Biochemist: The target is a bacterial Nif11 domain-containing protein.

Target sequence: MSQQSFVKFLLAARDDPAKRAAYESRNLSQLVFHAKNEGFEFTPEEMAEVVSQLEMGVIIEKDAEPVDGNSSLWRAMWGQTHLGYLLDRVVARHTDDELRTLAETNGAALR

Starting minibinder: PPSRRLILLFRQYRRLLFEYPLRYPGEGRLPPPDDDHLEELIAENYPPEIGRAIYDIFIRPRREQQ

Structure prediction before any mutation:
Amino acid sequence: MSQQSFVKFLLAARDDPAKRAAYESRNLSQLVFHAKNEGFEFTPEEMAEVVSQLEMGVIIEKDAEPVDGNSSLWRAMWGQTHLGYLLDRVVARHTDDELRTLAETNGAALR
Amino acid sequence: PPSRRLILLFRQYRRLLFEYPLRYPGEGRLPPPDDDHLEELIAENYPPEIGRAIYDIFIRPRREQQ
Repeated sequence: MSQQSFVKFLLAARDDPAKRAAYESRNLSQLVFHAKNEGFEFTPEEMAEVVSQLEMGVIIEKDAEPVDGNSSLWRAMWGQTHLGYLLDRVVARHTDDELRTLAETNGAALR
Repeated sequence: PPSRRLILLFRQYRRLLFEYPLRYPGEGRLPPPDDDHLEELIAENYPPEIGRAIYDIFIRPRREQQ
């Protein structure tokens, strides 16, 4: 039930190849449902809030590009699974400190 | 730093991108962009003024740049 829960989910999937594989082929509804059963409760709106913040960080701060539909990040997005794209192209571009700061901004620390 | 309006529109478009594979399925992967399908998805989910803003910021520049 939070953006923090989605950040925790992304970190768990990053660090556990079996979990990544299990979730990578799922559509959005299946992902949300099964993550809740494993203790990660979040909504699609909360996912969009987290992902958009991480993506903007990559586009603006790491790639120094305009925020529009033609960023290097988004040109690489198509053809990927949702979770594969998020882990390989977005989460991987952030340090653990940056990810922790995002989780803290959303009202809870990962520690 | 991006404006509050740009942040909101980006988040709204990101939300639609989560739905794209459900509407236009491929083997669990995001297909290459199909701008007609994206316009269709936008029109179904947002009022015209919001939809035009999303198109102008996130789709039109890509179409014009190739």

Structural biologist: All structures and binding outcomes here are computed predictions, and none has been measured.

Biochemist: What does L8R do in the binder's first helix?

Structural biologist: Computed binding goes up, making this design the incumbent, the best so far and the base for further swaps. Neither side chain keeps steady contact with the target, so the contacts don't explain the gain.

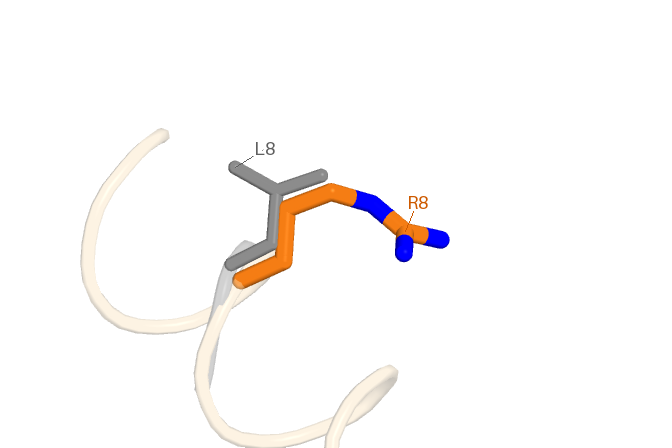
L8R, with the old side chain gray and the new orange; target residues, blue in other close-ups, are too distant to appear. Throughout, dashed lines are the polar contacts of just the one model drawn; the text counts only contacts that most of the models share.

Biochemist: And L6A, in the same helix?

Structural biologist: Computed binding goes down. Leucine rests against target V67, which alanine hardly reaches, so a useful hydrophobic contact is probably lost.

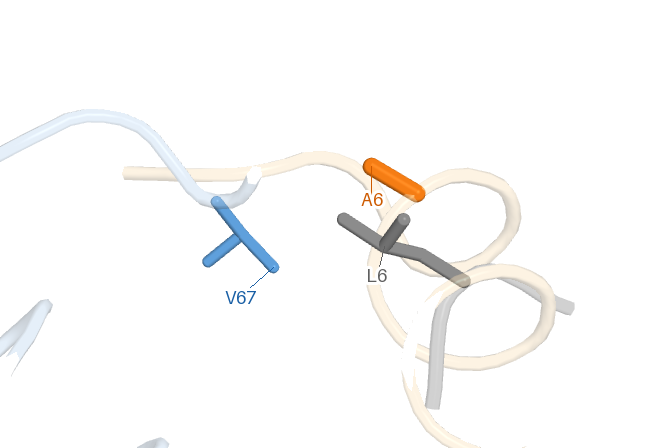
L6A beside target V67.

Biochemist: What about P32I, in the loop after that helix?

Structural biologist: It raises computed binding and is kept. Proline had no lasting target contact, whereas isoleucine lies against target W78, plausibly covering part of its broad nonpolar ring.

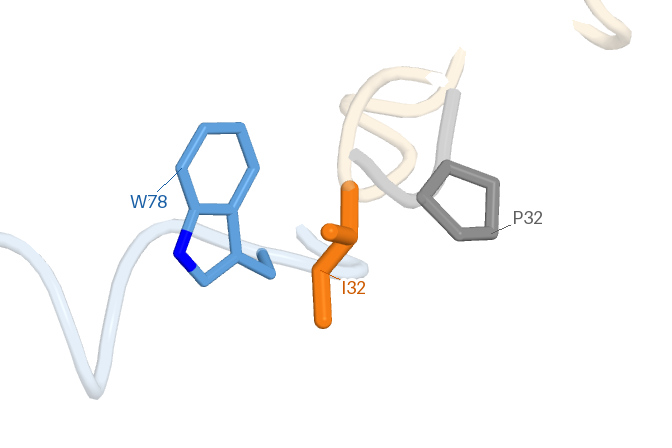
P32I near target W78, with the old binder laid onto the new pose.

Biochemist: How does L30I/P31E fare in that loop?

Structural biologist: Computed binding rises, and both swaps join the incumbent. Binder I30 retains the backbone hydrogen bonds to target G79 and Q80 and the contacts with W78, H82 and Y85, while adding M77 and T81. Binder E31, like the proline, only grazes W78. A better fit of isoleucine is plausible, but neither swap is isolated.

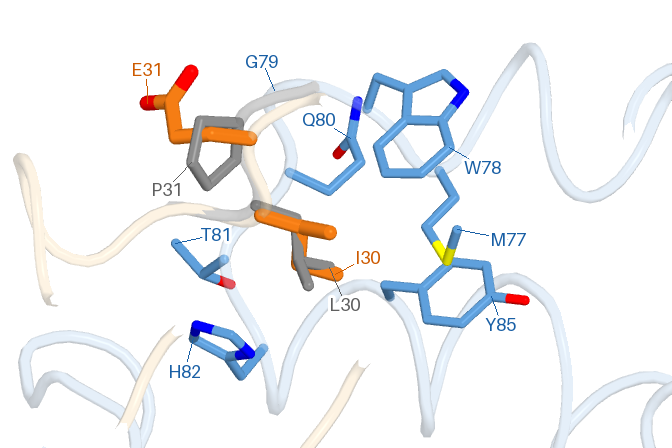
L30I/P31E with target M77 through H82 and Y85.

Biochemist: And R15F/F58S, in the first and third helices?

Structural biologist: Computed binding falls sharply. In the incumbent, R15 meets target E45 and F58 meets target D68. The pair removes a positive charge near one acid and a ring near the other, but this design cannot be placed reliably, so its contacts are unknown.

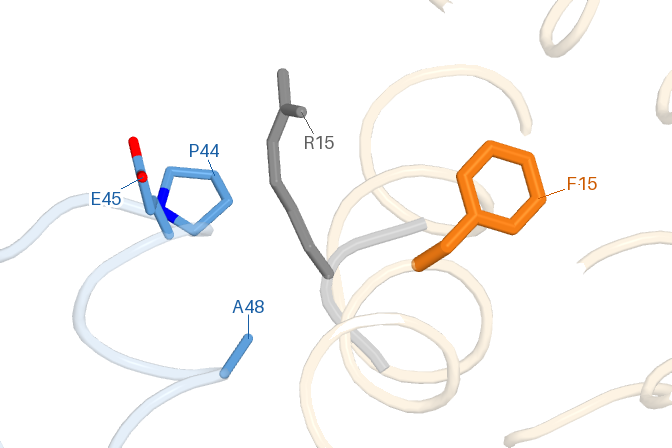
R15F laid onto the earlier pose, near target P44, E45 and A48.

Biochemist: What happens with R14K/I30V?

Structural biologist: There is a large drop in computed binding. In the first helix, lysine preserves arginine's salt bridge to target E55 and its contact with W74, but loses A48, V51 and S52. In the loop, valine gives up target T81 and Y85. Either smaller side chain could be responsible.

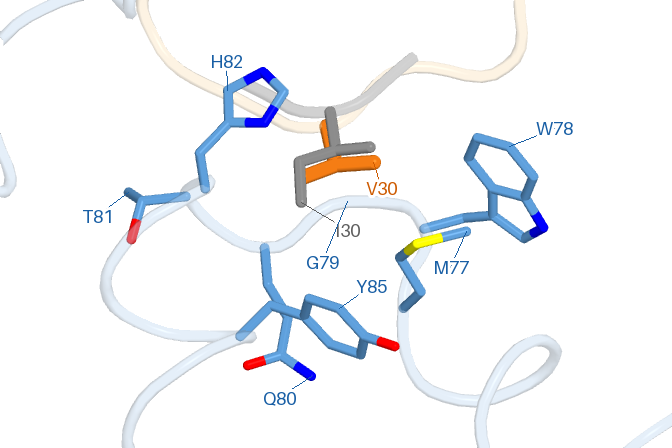
I30V among target M77 through H82 and Y85.

Biochemist: How about R14W?

Structural biologist: Computed binding goes far down, and no dependable pose emerges. Tryptophan cannot replace the salt bridge to target E55, and its rigid bulk may fit poorly where arginine runs past V51, S52 and W74.

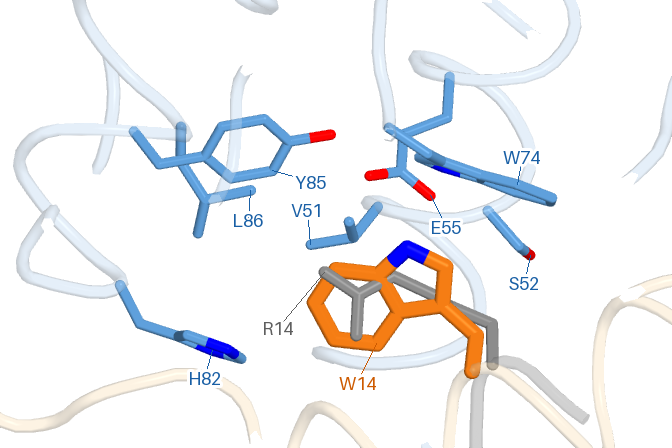
R14W with target residues including V51, S52, E55 and W74.

Biochemist: And R14K alone?

Structural biologist: That lowers computed binding. Lysine still pairs with target E55 and touches V51 and S52, but loses A48 and W74, so charge alone seems insufficient. The steeper fall with R14K/I30V suggests that valine carried its own cost there.

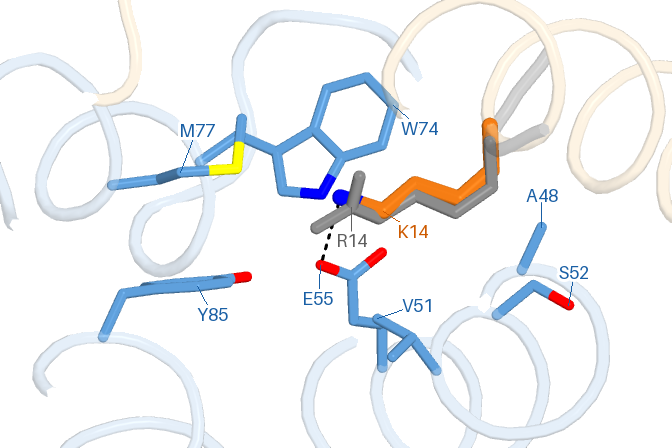
R14K near target A48, V51, S52, E55 and W74.

Biochemist: What does L17P do in the first helix?

Structural biologist: Computed binding drops steeply. Leucine sits against target W74 and W78, while the proline design has no trustworthy placement. Proline lacks the backbone hydrogen a helix needs, so it may distort the helix as well as remove that contact.

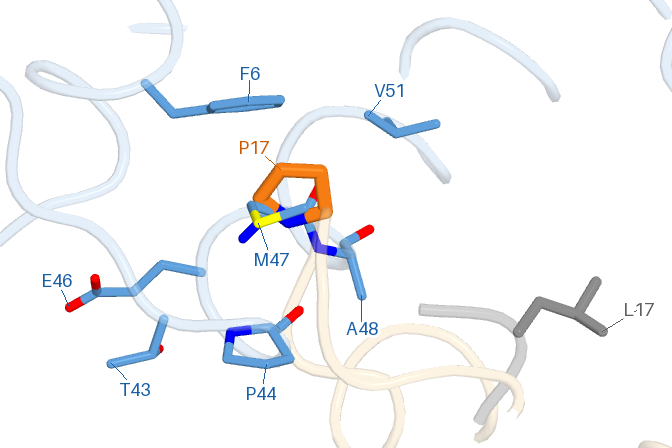
L17P laid onto the earlier pose, with target P44, M47, A48 and V51.

Biochemist: And I7L, nearer the start of that helix?

Structural biologist: Computed binding is about unchanged, and the incumbent stays. Both isomers touch target M56, which apparently accepts either hydrophobic shape.

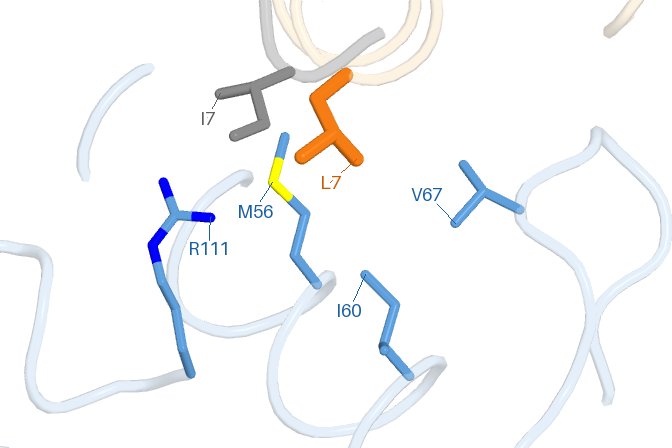
I7L with target M56, I60, V67 and R111.

Biochemist: What about R29P in the loop?

Structural biologist: It sends computed binding far down. Arginine hydrogen-bonds to the backbone of target G79 and lies along G79, Q80 and T81. Proline cannot donate that bond and holds no steady contact, which probably loosens the loop's grip.

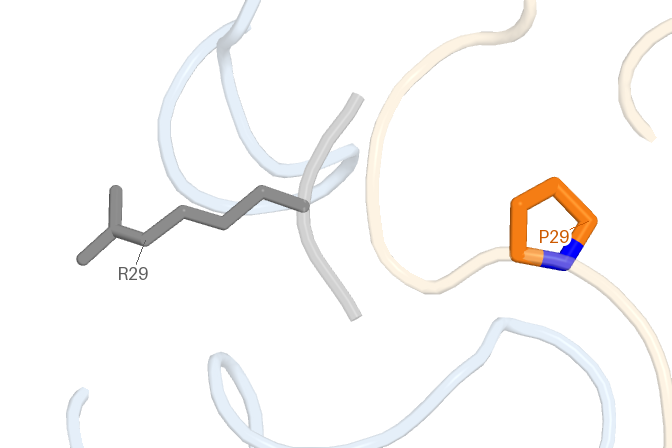
R29P, with the old binder laid onto the new pose and no target residue near enough to draw.

Biochemist: How does R14M compare with the incumbent?

Structural biologist: Computed binding is lower. Methionine reaches target S52, E55, M56 and W74, but misses A48 and V51 and forms no salt bridge. Taken with lysine and tryptophan, this suggests the site favors arginine's combination of charge, reach and shape.

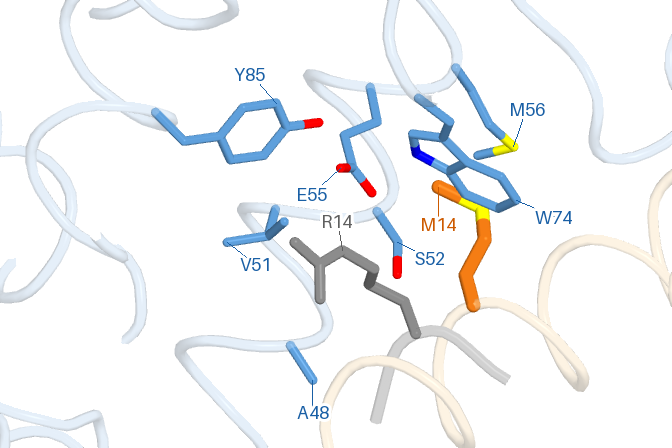
R14M amid target residues including S52, E55, M56 and W74.

Biochemist: And F10M/P21I/I30L, across the first helix and loop?

Structural biologist: Computed binding declines. Binder M10 loses the ring's contacts with target I59 and V67, I21 keeps proline's contacts with target L28 and H82, and L30 lets go of target W78 and T81. Thinner packing may explain it, though no single swap can be blamed.

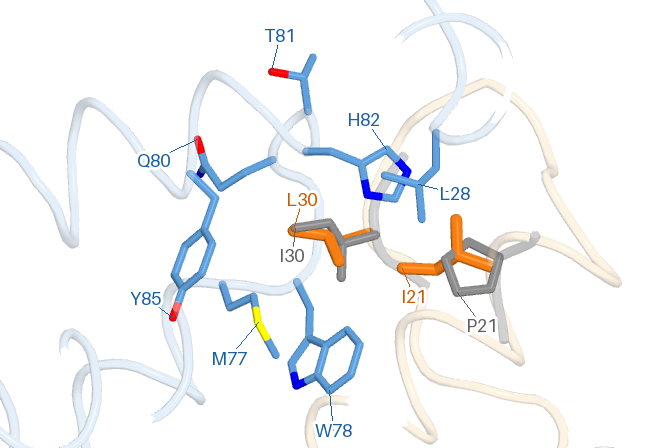
I30L and P21I with target L28, W78, T81, H82 and their neighbors.

Biochemist: What comes of I7M/F10Y/R11Y, all in the first helix?

Structural biologist: Computed binding goes up, and all three are carried forward. Binder M7 still touches target M56. Y10 keeps phenylalanine's contacts and adds hydrogen bonds to target E55 and W74, as a hydroxyl can at a partly polar site. Y11 touches target E49, as arginine did, and also A48 and L110. Binder R15 gains a salt bridge to target E45 too. The credit belongs to the set.

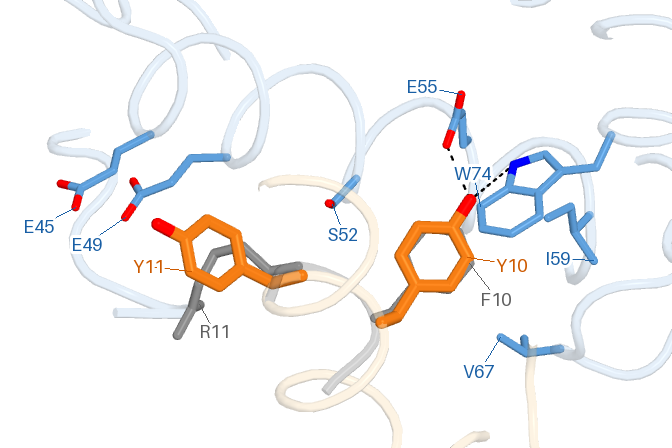
F10Y and R11Y with target residues including E49, E55, V67 and W74.

Biochemist: And G28Q in the loop?

Structural biologist: Computed binding goes down. Glycine skims target R26, N27 and H82, while glutamine leans on S25. That contact doesn't explain the loss; perhaps the loop needs glycine's backbone freedom.

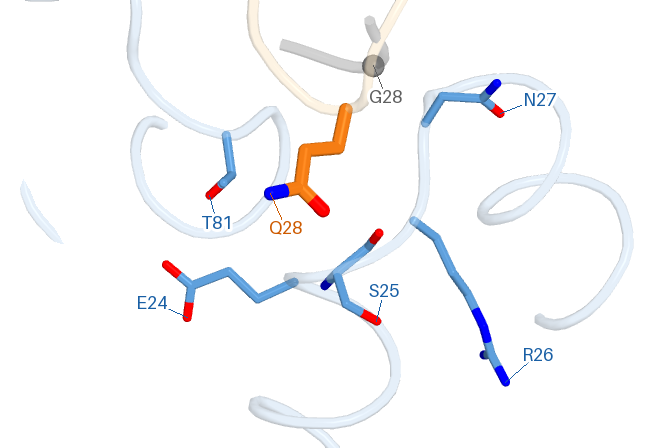
G28Q beside target E24 through N27 and T81.

Biochemist: What does F18V do in the first helix?

Structural biologist: It cuts computed binding heavily. Phenylalanine covers a hydrophobic patch of target L28, M47, A48 and V51. Valine instead meets M77 and H82, suggesting that it is too small for the patch and the binder shifts.

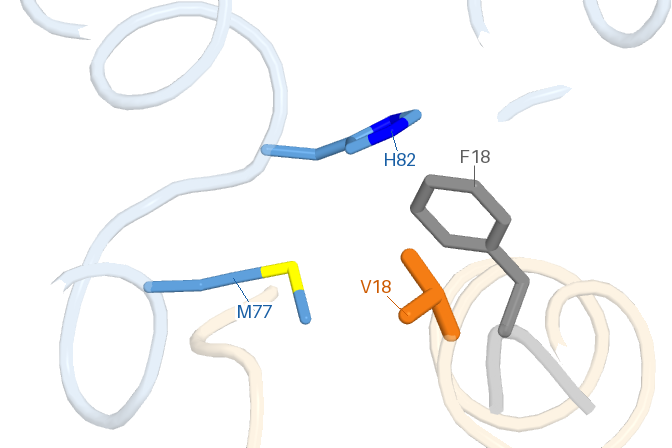
F18V near target M77 and H82, with the old binder laid onto the new pose.

Biochemist: And Y11S/I32W, in the first helix and loop?

Structural biologist: Computed binding falls a long way. Serine hydrogen-bonds to target E49 but loses tyrosine's packing against A48, E49 and L110. Tryptophan, like isoleucine, touches target W78. Lost helix packing, added loop bulk or both could be the cause.

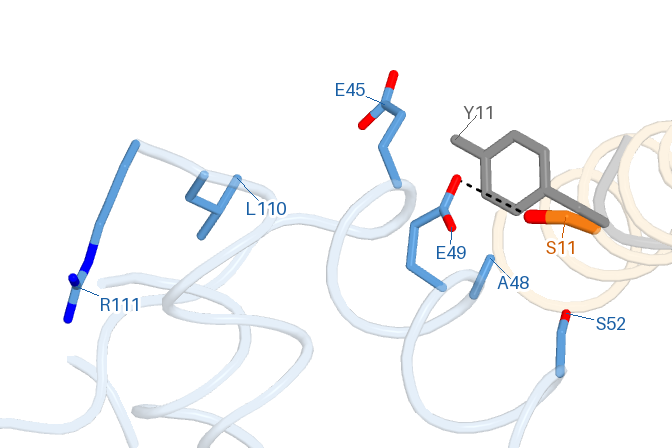
Y11S with target residues including A48, E49 and L110.

Biochemist: Which design is best overall?

Structural biologist: The one carrying I7M/L8R/F10Y/R11Y/L30I/P31E/P32I. Its computed binding is far above the start's, and its interface is predicted with confidence.

Final sequence: PPSRRLMRLYYQYRRLLFEYPLRYPGEGRIEIPDDDHLEELIAENYPPEIGRAIYDIFIRPRREQQ

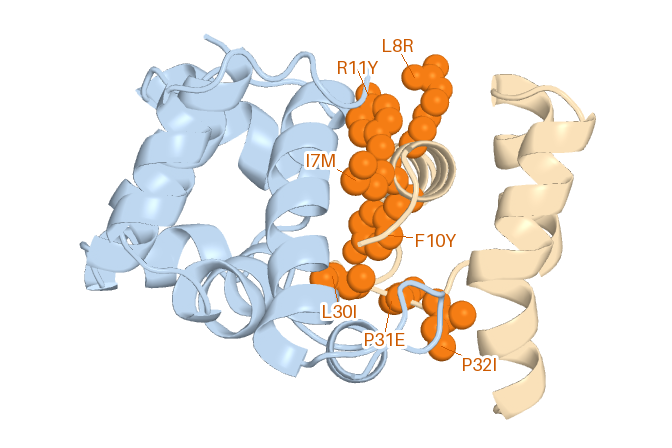
The final complex, with the target pale blue, the binder pale orange and side chains changed from the start as orange spheres.

Biochemist: So what does this target want from a binder?

Structural biologist: Along the first helix, the predictions favor leucine at 6 against target V67, an aromatic ring at 10 near target I59 and W74, arginine at 14 paired with target E55, leucine at 17 against target W74 and W78, and phenylalanine at 18 over the patch around target M47. Tyrosines at 10 and 11 do well together with methionine at 7, a position that tolerates different hydrophobic shapes.

In the loop, they favor glycine at 28, arginine at 29 bonding to the backbone of target G79, and isoleucines at 30 and 32 around target W78, with the backbone of 30 bonded to target G79 and Q80. They disfavor proline at 17 or 29, smaller side chains at 6 or 18, and lysine, methionine or tryptophan at 14, along with the pairs R15F/F58S and Y11S/I32W.